Biochemist: This site on a Flavobacteriaceae histone deacetylase is mostly loops, with greasy and aromatic side chains set among charged and polar groups. How can a minibinder cover the greasy parts while replacing the hydrogen bonds that the polar ones make with water?

The target is: MENEINEIWYACYGSNIRKERFMCYINGGTPPGALRNFTGCSDKSEPKDSRTITIDHEMYFAMKSPTWNGGGICFLKPEKDPAANTLGRTYLINSSQFIDLVRQELKFEGEIVIDFEELVKQGSYNCMTDGRYGLLLYLGEIDGKPVVSFTSENYLRDEINPPHEAYLTTIIKGLNEIYHLDEAEIIEYFSKKEGIRDLDIKDQLKEILKFSN

The starting 65-residue binder is: QKPIKEMNGDELAQEALDLIALAKRHGNTYAAEEFEARYHRFKNEGMSAKQLARELDKFLNQQTQ

Predicted complex (target, then binder):
Amino acid sequence: MENEINEIWYACYGSNIRKERFMCYINGGTPPGALRNFTGCSDKSEPKDSRTITIDHEMYFAMKSPTWNGGGICFLKPEKDPAANTLGRTYLINSSQFIDLVRQELKFEGEIVIDFEELVKQGSYNCMTDGRYGLLLYLGEIDGKPVVSFTSENYLRDEINPPHEAYLTTIIKGLNEIYHLDEAEIIEYFSKKEGIRDLDIKDQLKEILKFSN
Amino acid sequence: QKPIKEMNGDELAQEALDLIALAKRHGNTYAAEEFEARYHRFKNEGMSAKQLARELDKFLNQQTQ
């Protein structure tokens, strides 16, 4: 007999790795630099647990974010890649909180329908066509509960765009909360990512690291 | 704060100016220029209040993870 899916490990790989920023999606409020207030979830419960995850989807930077000074933001390629080593963070939350988080990310006032059983069965679930983050990805299980993230349904190869310093700083602060990476590891990690790998940003990353500790 | 869709033209004009100032305070010249362009079209080029509200919401709803 299958159990009802009531709890989800939400896996993030961008600015939500920083818990302070993620909690704005739960509580509501205005994270630093935001141009708009987050409405938050109906259920304000804190995550029950948080763990690292290595995601087997390649991460890249694309689009122009109003919040991040016109810089590119993180996406996962929709196809699984066993060689990918995207560093992520999971938060154990109620399924209702996950739906509210997706609604906030898509900025959609209509109904967002997520069939979690279909998501687990099929490996992916598109909750909004043409949504920036409308493709849900099933990434496996932790303690018998599904791990789920979201990205664009299409690889945005024509919109590759380097991230702004403020966005990288936020991600690095989040990584420092849970990974404890040294300078060489941070530089190697970001230097391989599409949107960055063709740039010489070693000195910029070193500067970010000085102010992120 | 009143939702943008509920604002009249004077309130929308002020909201656009407040967004410009906010973006500038954060050093976000990209967003400041985008808001300035929309404000200019509203004040000088015949954009309606309904159009301004839609344009501001559309830009602000380009959110990111």
């Amino acid at each position: 007999m299958e159990n009802e899916i009531n709890e989800i490990w939400y896996a993030c790989y961008g600015s939500n790795i920083r818990k302070e920023r993620f909690m704005c999606y739960i509580n509501g409020g205005t994270p630093p630099g935001a141009l708009r207030n987050f409405t938050g979830c109906s259920d304000k419960s804190e995550p029950k647990d948080s763990r690292t995850i290595t995601i087997d989807h390649e991460m890249y930077f694309a689009m122009k974010s109003p919040t991040w000074n016109g810089g590119g933001i993180c996406f996962l390629k929709p196809e699984k890649d066993p060689a990918a080593n995207t560093l992520g963070r999971t938060y154990l939350i109620n399924s209702s909180q996950f739906i509210d988080l997706v609604r906030q990310e898509l900025k959609f006032e209509g109904e967002i329908v997520i069939d979690f059983e279909e998501l687990v069965k099929q490996g992916s679930y598109n909750c909004m066509t043409d949504g920036r983050y409308g493709l849900l990805l099933y990434l496996g299980e932790i303690d018998g509960k599904p791990v789920v993230s979201f990205t664009s349904e299409n690889y945005l190869r024509d919109e590759i765009n380097p991230p702004h310093e403020a966005y990288l700083t936020t991600i690095i602060k989040g990584l420092n909360e849970i990974y404890h990476l040294d300078e060489a590891e941070i530089i190697e990690y970001f230097s391989k990512k599409e949107g960055i790998r063709d740039l010489d940003i070693k000195d910029q990353l070193k500067e970010i690291l000085k102010f992120s500790n | 704060q009143k939702p943008i869709k509920e604002m009249n033209g004077d309130e929308l004009a002020q909201e656009a100016l407040d967004l410009i100032a906010l973006a500038k305070r954060h050093g976000n010249t990209y967003a400041a220029e985008e808001f300035e362009a929309r404000y200019h079209r509203f004040k000088n080029e015949g954009m309606s209040a309904k159009q301004l509200a839609r344009e501001l919401d559309k830009f602000l709803n380009q959110q990111t993870q």

Structural biologist: The structures and binding effects we discuss all come from prediction, not measurement. Each round modifies the running best, initially the starting design.

Biochemist: What comes of swapping binder histidine 26 to glutamine and threonine 64 to asparagine?

Structural biologist: Predicted binding is about unchanged, so neither is kept. Gln26 still touches target Gly33 and adds a hydrogen bond to the Ala34 backbone. In the binder's tail, however, Asn64 gives up threonine's packing against target Ser65, Trp68 and Ile73. Gain and loss may cancel.

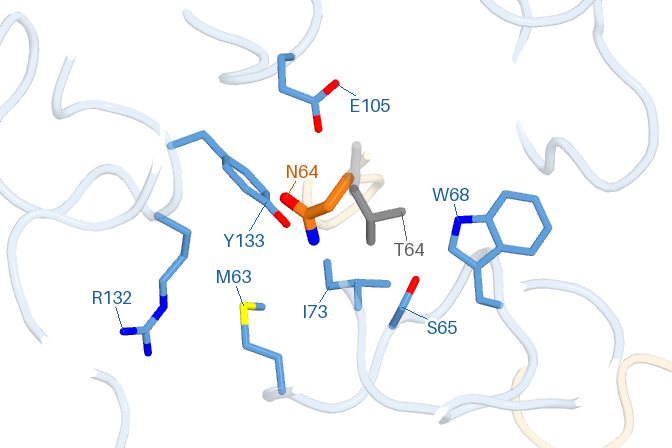
Threonine 64 to asparagine near target Ser65, Trp68 and Ile73, with the old side chain gray, the new one orange and target residues blue. Throughout, dashed lines are the polar contacts of just the one model drawn; the text goes by what most predictions agree on, which may be fewer bonds.

Biochemist: And asparagine 28 to tyrosine, glutamine 63 to tyrosine and glutamine 65 to phenylalanine?

Structural biologist: They are predicted to destabilize the complex greatly, leaving no reliable placement. Binder Gln65 normally hydrogen-bonds to target Tyr10 and Tyr13, which phenylalanine's ring cannot do, though any of these swaps could be responsible.

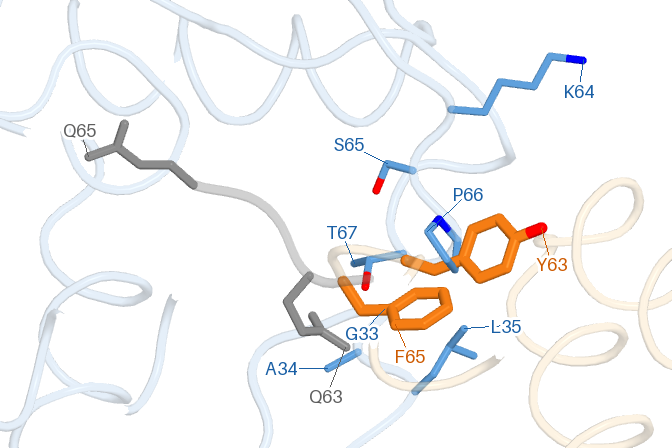
Glutamine 65 to phenylalanine and glutamine 63 to tyrosine, overlaid on the earlier pose, with target Leu35 and Pro66.

Biochemist: What about tyrosine 30 to threonine alone?

Structural biologist: The modelled interaction gets far weaker, and the pose becomes uncertain. Tyr30, on the binder's second helix, lies against target Lys64, Pro66, Asn69 and Gly70. Threonine is probably too short to cover that loop.

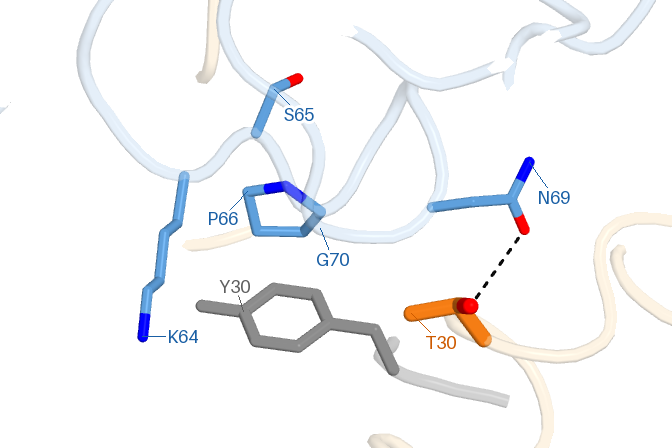
Tyrosine 30 to threonine beside target Pro66, Asn69 and Gly70.

Biochemist: Glycine 27 to glutamine, asparagine 28 to aspartate and aspartate 57 to arginine?

Structural biologist: That set is expected to hurt badly, with no trustworthy pose. Binder Asn28 ordinarily hydrogen-bonds to the backbone of target Pro66, and aspartate lacks the donor. Replacing the neighboring glycine might also strain the binder's loop.

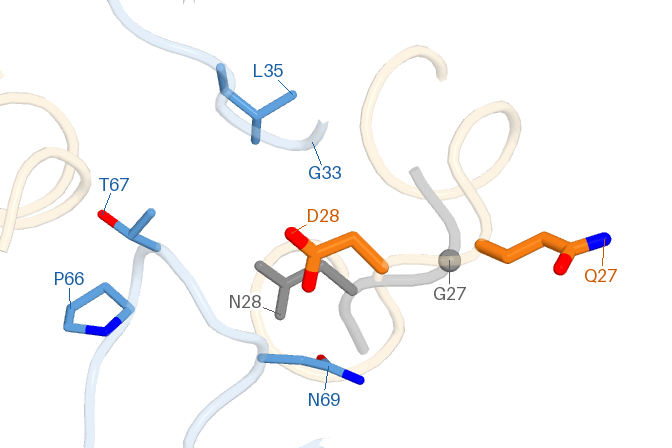
Asparagine 28 to aspartate and glycine 27 to glutamine, with target Pro66 and Asn69.

Biochemist: How about leucine 19 to tyrosine, asparagine 28 to phenylalanine and glutamine 63 to phenylalanine?

Structural biologist: The variant is far inferior by the score and cannot be placed confidently. Losing binder Asn28 is again a suspect, but other swaps accompany it each time.

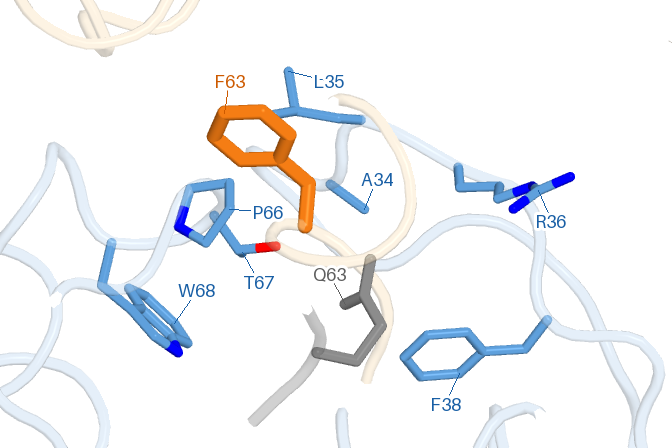
Glutamine 63 to phenylalanine, overlaid on the earlier pose, with target Leu35, Phe38 and Trp68.

Biochemist: Tyrosine 30 to phenylalanine, asparagine 61 to tyrosine and glutamine 62 to methionine?

Structural biologist: The modelled interaction holds about level, and the running best stays. Phe30 still covers target Pro66, Asn69 and Gly70, suggesting that the ring matters more than the hydroxyl. Tyr61 trades a hydrogen bond with target Arg36 for packing, while Met62 rests on target Met63 and Pro66.

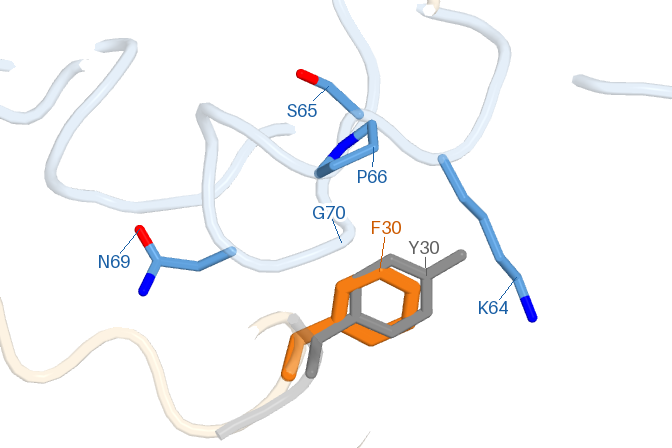
Tyrosine 30 to phenylalanine beside target Pro66, Asn69 and Gly70.

Biochemist: What follows from leucine 22 to phenylalanine, alanine 23 to valine and aspartate 57 to glutamate?

Structural biologist: They are predicted to weaken binding, and no dependable pose emerges. Leu22 and Ala23, on the binder's first helix, sit by target Leu35, so added bulk might disturb that fit.

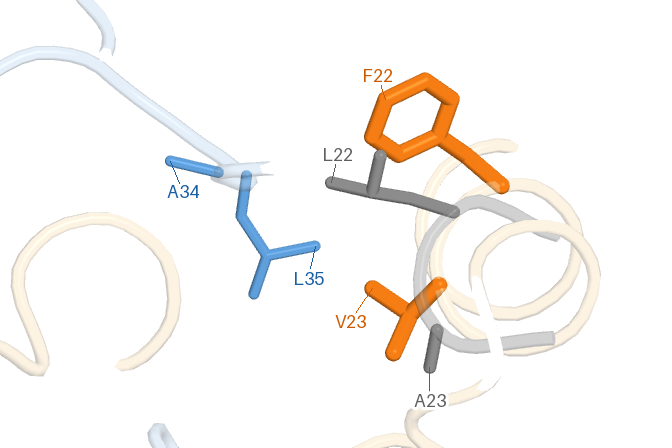
Leucine 22 to phenylalanine and alanine 23 to valine, with target Ala34 and Leu35.

Biochemist: Glutamine 62 to aspartate with threonine 64 to glutamine?

Structural biologist: By the score it is roughly a tie, so neither carries forward. Asp62 gains hydrogen bonds to target Ser65 and Thr67. Gln64 reaches target Arg21 but abandons threonine's contacts with Trp68 and Ile73, perhaps offsetting the gain.

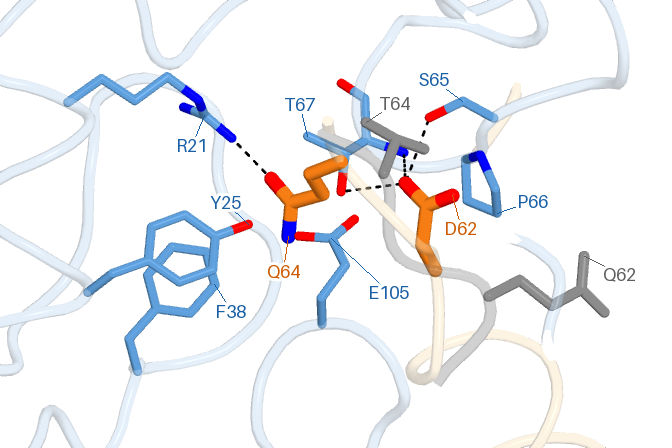
Threonine 64 to glutamine and glutamine 62 to aspartate, with target Arg21, Ser65 and Thr67.

Biochemist: And asparagine 61 to aspartate, glutamine 63 to leucine and threonine 64 to asparagine?

Structural biologist: Predicted binding weakens sharply. The original tail residues touch target Arg36, Lys107 and Trp68, but the variant's position is too uncertain for contacts to explain the drop.

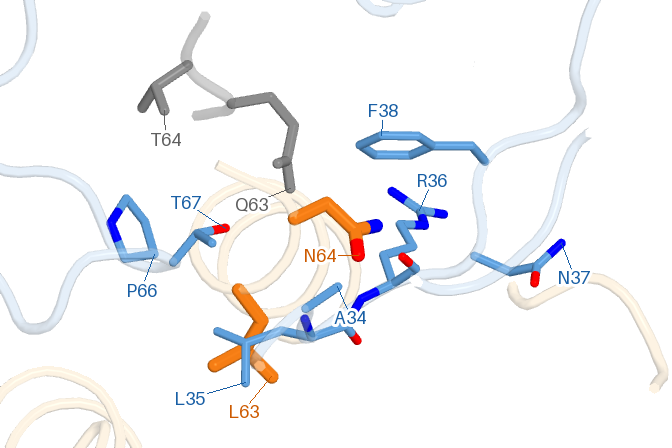
Threonine 64 to asparagine and glutamine 63 to leucine, overlaid on the earlier pose, with target Arg36 and Pro66.

Biochemist: Tyrosine 30 to valine, alanine 31 to leucine and leucine 60 to lysine?

Structural biologist: These are expected to hurt severely, and the binder finds no convincing placement. The ring covering target Pro66 disappears, and a charge replaces the leucine against target Leu35 and Arg36. Either could be costly.

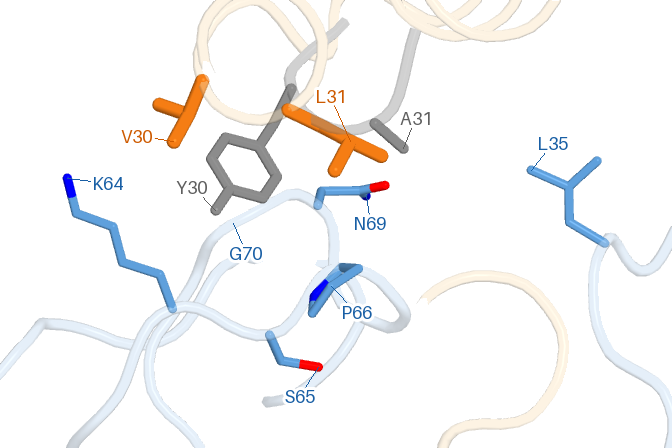
Tyrosine 30 to valine and alanine 31 to leucine, with target Leu35 and Pro66.

Biochemist: What about histidine 26 to leucine with glutamine 62 to aspartate?

Structural biologist: The pair is predicted to stabilize the complex and becomes the running best. Leu26 touches target Gly33, as histidine does. Where Gln62 simply rests on target Pro66, Asp62 adds hydrogen bonds to Ser65 and Thr67 and a salt bridge to Arg132. Hydroxyls and a positive charge plausibly suit a carboxylate, although neither swap is tested alone.

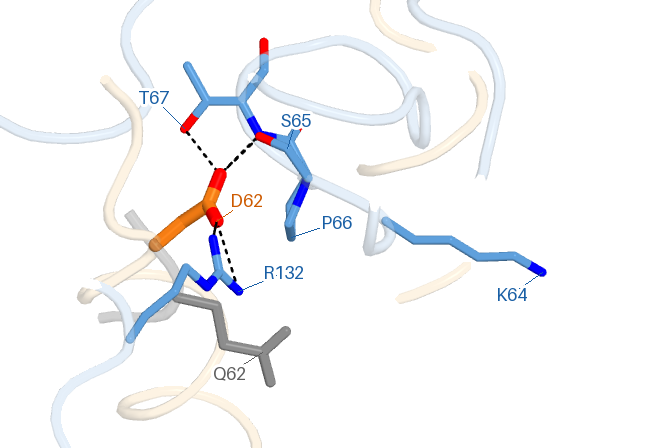
Glutamine 62 to aspartate among target Ser65, Thr67 and Arg132.

Biochemist: Lysine 5 to glutamine, alanine 31 to glycine and aspartate 62 to isoleucine?

Structural biologist: The modelled interaction gets much weaker. Binder Lys5's salt bridge to target Glu109 goes, as does the polar network around Asp62. Both losses probably contribute, and glycine may loosen the second helix.

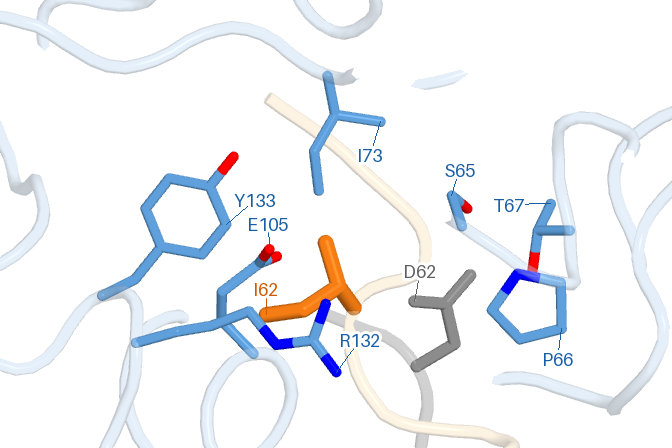
Aspartate 62 to isoleucine, with target Ser65, Thr67 and Arg132.

Biochemist: How do leucine 22 to tyrosine, asparagine 61 to aspartate and glutamine 63 to phenylalanine fare?

Structural biologist: Together they are predicted to strengthen binding, and all are kept. Tyr22 hydrogen-bonds to the backbone of target Ala34, and Asp61 stays against target Lys107, whose charge may suit it. Phe63 shifts the packing from target Leu106, Arg132 and Tyr133 to Tyr25, Gln104 and Glu105. Asp61 and Phe63 both appear in earlier losing sets, so a poor combination need not condemn each member.

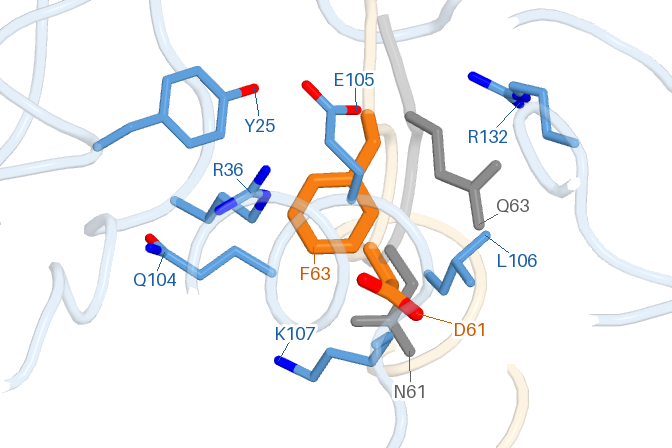
Glutamine 63 to phenylalanine and asparagine 61 to aspartate, with target Tyr25, Gln104 and Lys107.

Biochemist: Then aspartate 61 to tryptophan?

Structural biologist: It makes little predicted difference, so aspartate stays. Trp61 lies against target Arg36 and Lys107 and hydrogen-bonds to the Gln104 backbone, possibly compensating for the lost charge.

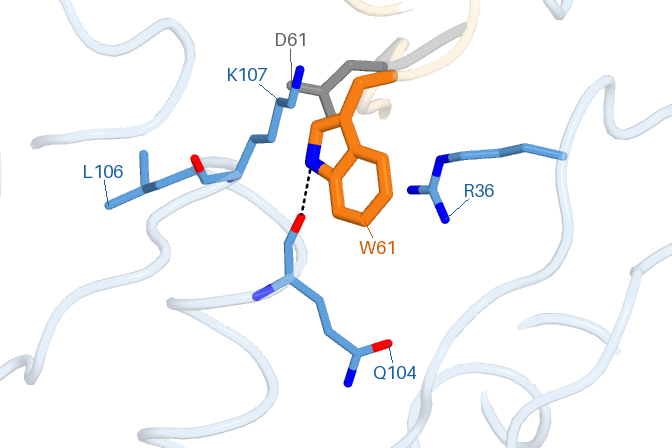
Aspartate 61 to tryptophan beside target Arg36, Gln104 and Lys107.

Biochemist: Phenylalanine 59 to valine?

Structural biologist: This swap is superior by the score and joins the running best. Either side chain, on the binder's third helix, touches target Pro66, but binder Asn28 now gains a hydrogen bond to the backbone of target Thr67. The smaller residue may let the binder settle better against that loop.

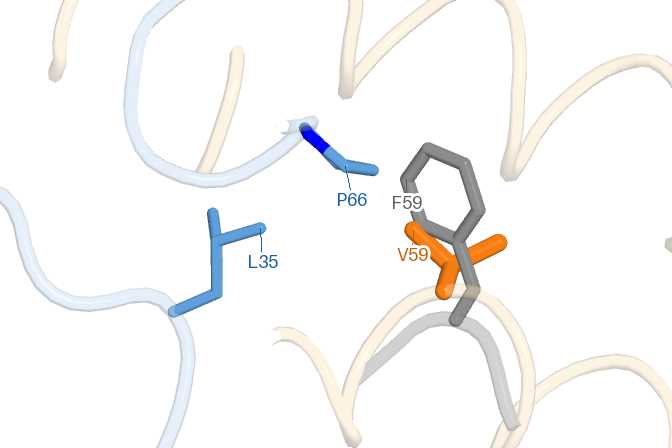
Phenylalanine 59 to valine, with target Leu35 and Pro66.

Biochemist: And tyrosine 22 to glutamate?

Structural biologist: It is expected to hurt. Tyr22 bonds to the target's Ala34 backbone and leans on Leu35, whereas Glu22 makes no lasting contact. A carboxylate seems ill suited to that greasy patch.

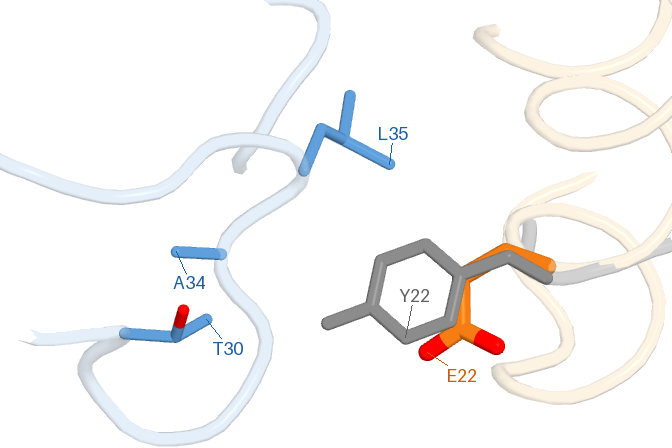
Tyrosine 22 to glutamate near target Ala34 and Leu35.

Biochemist: Leucine 26 to phenylalanine, glycine 27 to leucine and alanine 31 to leucine?

Structural biologist: They are predicted to destabilize the complex substantially. Leu31 reaches target Pro66, but Phe26 leaves target Gly33, and binder Tyr22, Asn28 and Asp61 each lose a polar contact. The extra bulk may displace the binder.

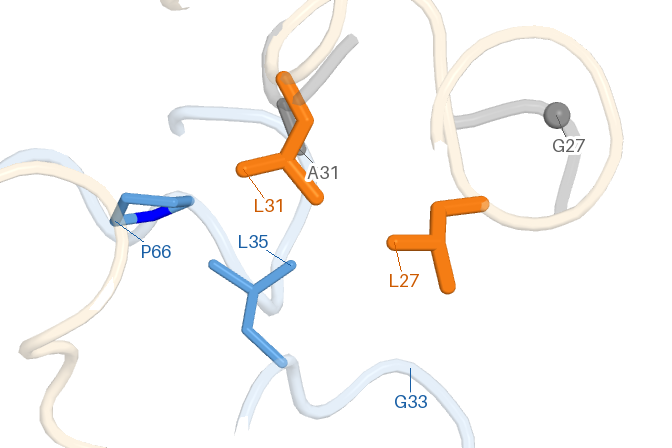
Alanine 31 to leucine and glycine 27 to leucine, with target Gly33, Leu35 and Pro66.

Biochemist: Which design is best overall?

Structural biologist: The one carrying Tyr22, Leu26, Val59, Asp61, Asp62 and Phe63. It is far superior to the start by the score, with a confidently predicted interface.

Its sequence is: QKPIKEMNGDELAQEALDLIAYAKRLGNTYAAEEFEARYHRFKNEGMSAKQLARELDKVLDDFTQ

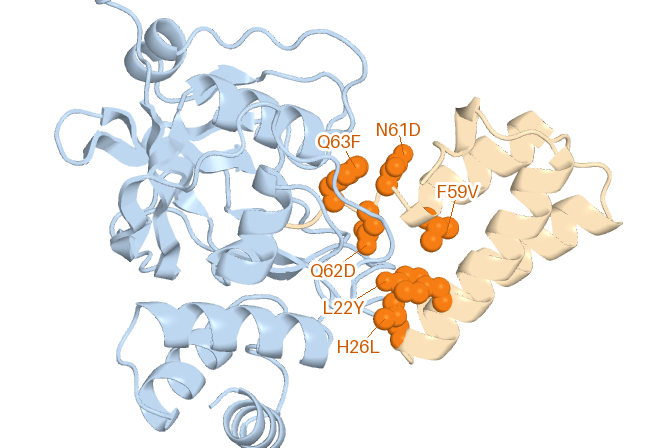
The final complex, with the target pale blue, the binder pale orange and side chains changed from the start as orange spheres.

Biochemist: So what does this target want from a binder?

Structural biologist: The predictions favor a largely polar tail: Asp62 facing target Ser65, Thr67 and Arg132, Thr64 against target Trp68, and Gln65 hydrogen-bonding among the target's aromatic residues. Phe63 adds packing, while position 61 accepts either an acid or an aromatic beside target Arg36 and Lys107.

Around target Pro66, they favor an aromatic ring at binder position 30, valine over phenylalanine at 59, and probably asparagine's donor at 28. Near target Ala34 and Leu35, tyrosine at 22 supplies both a ring and a hydrogen bond.

They disfavor a small residue at 30 and an acid at 22. Less certainly, because the swaps come in groups, they argue against crowding positions 27 and 31 or making 62 and 65 hydrophobic.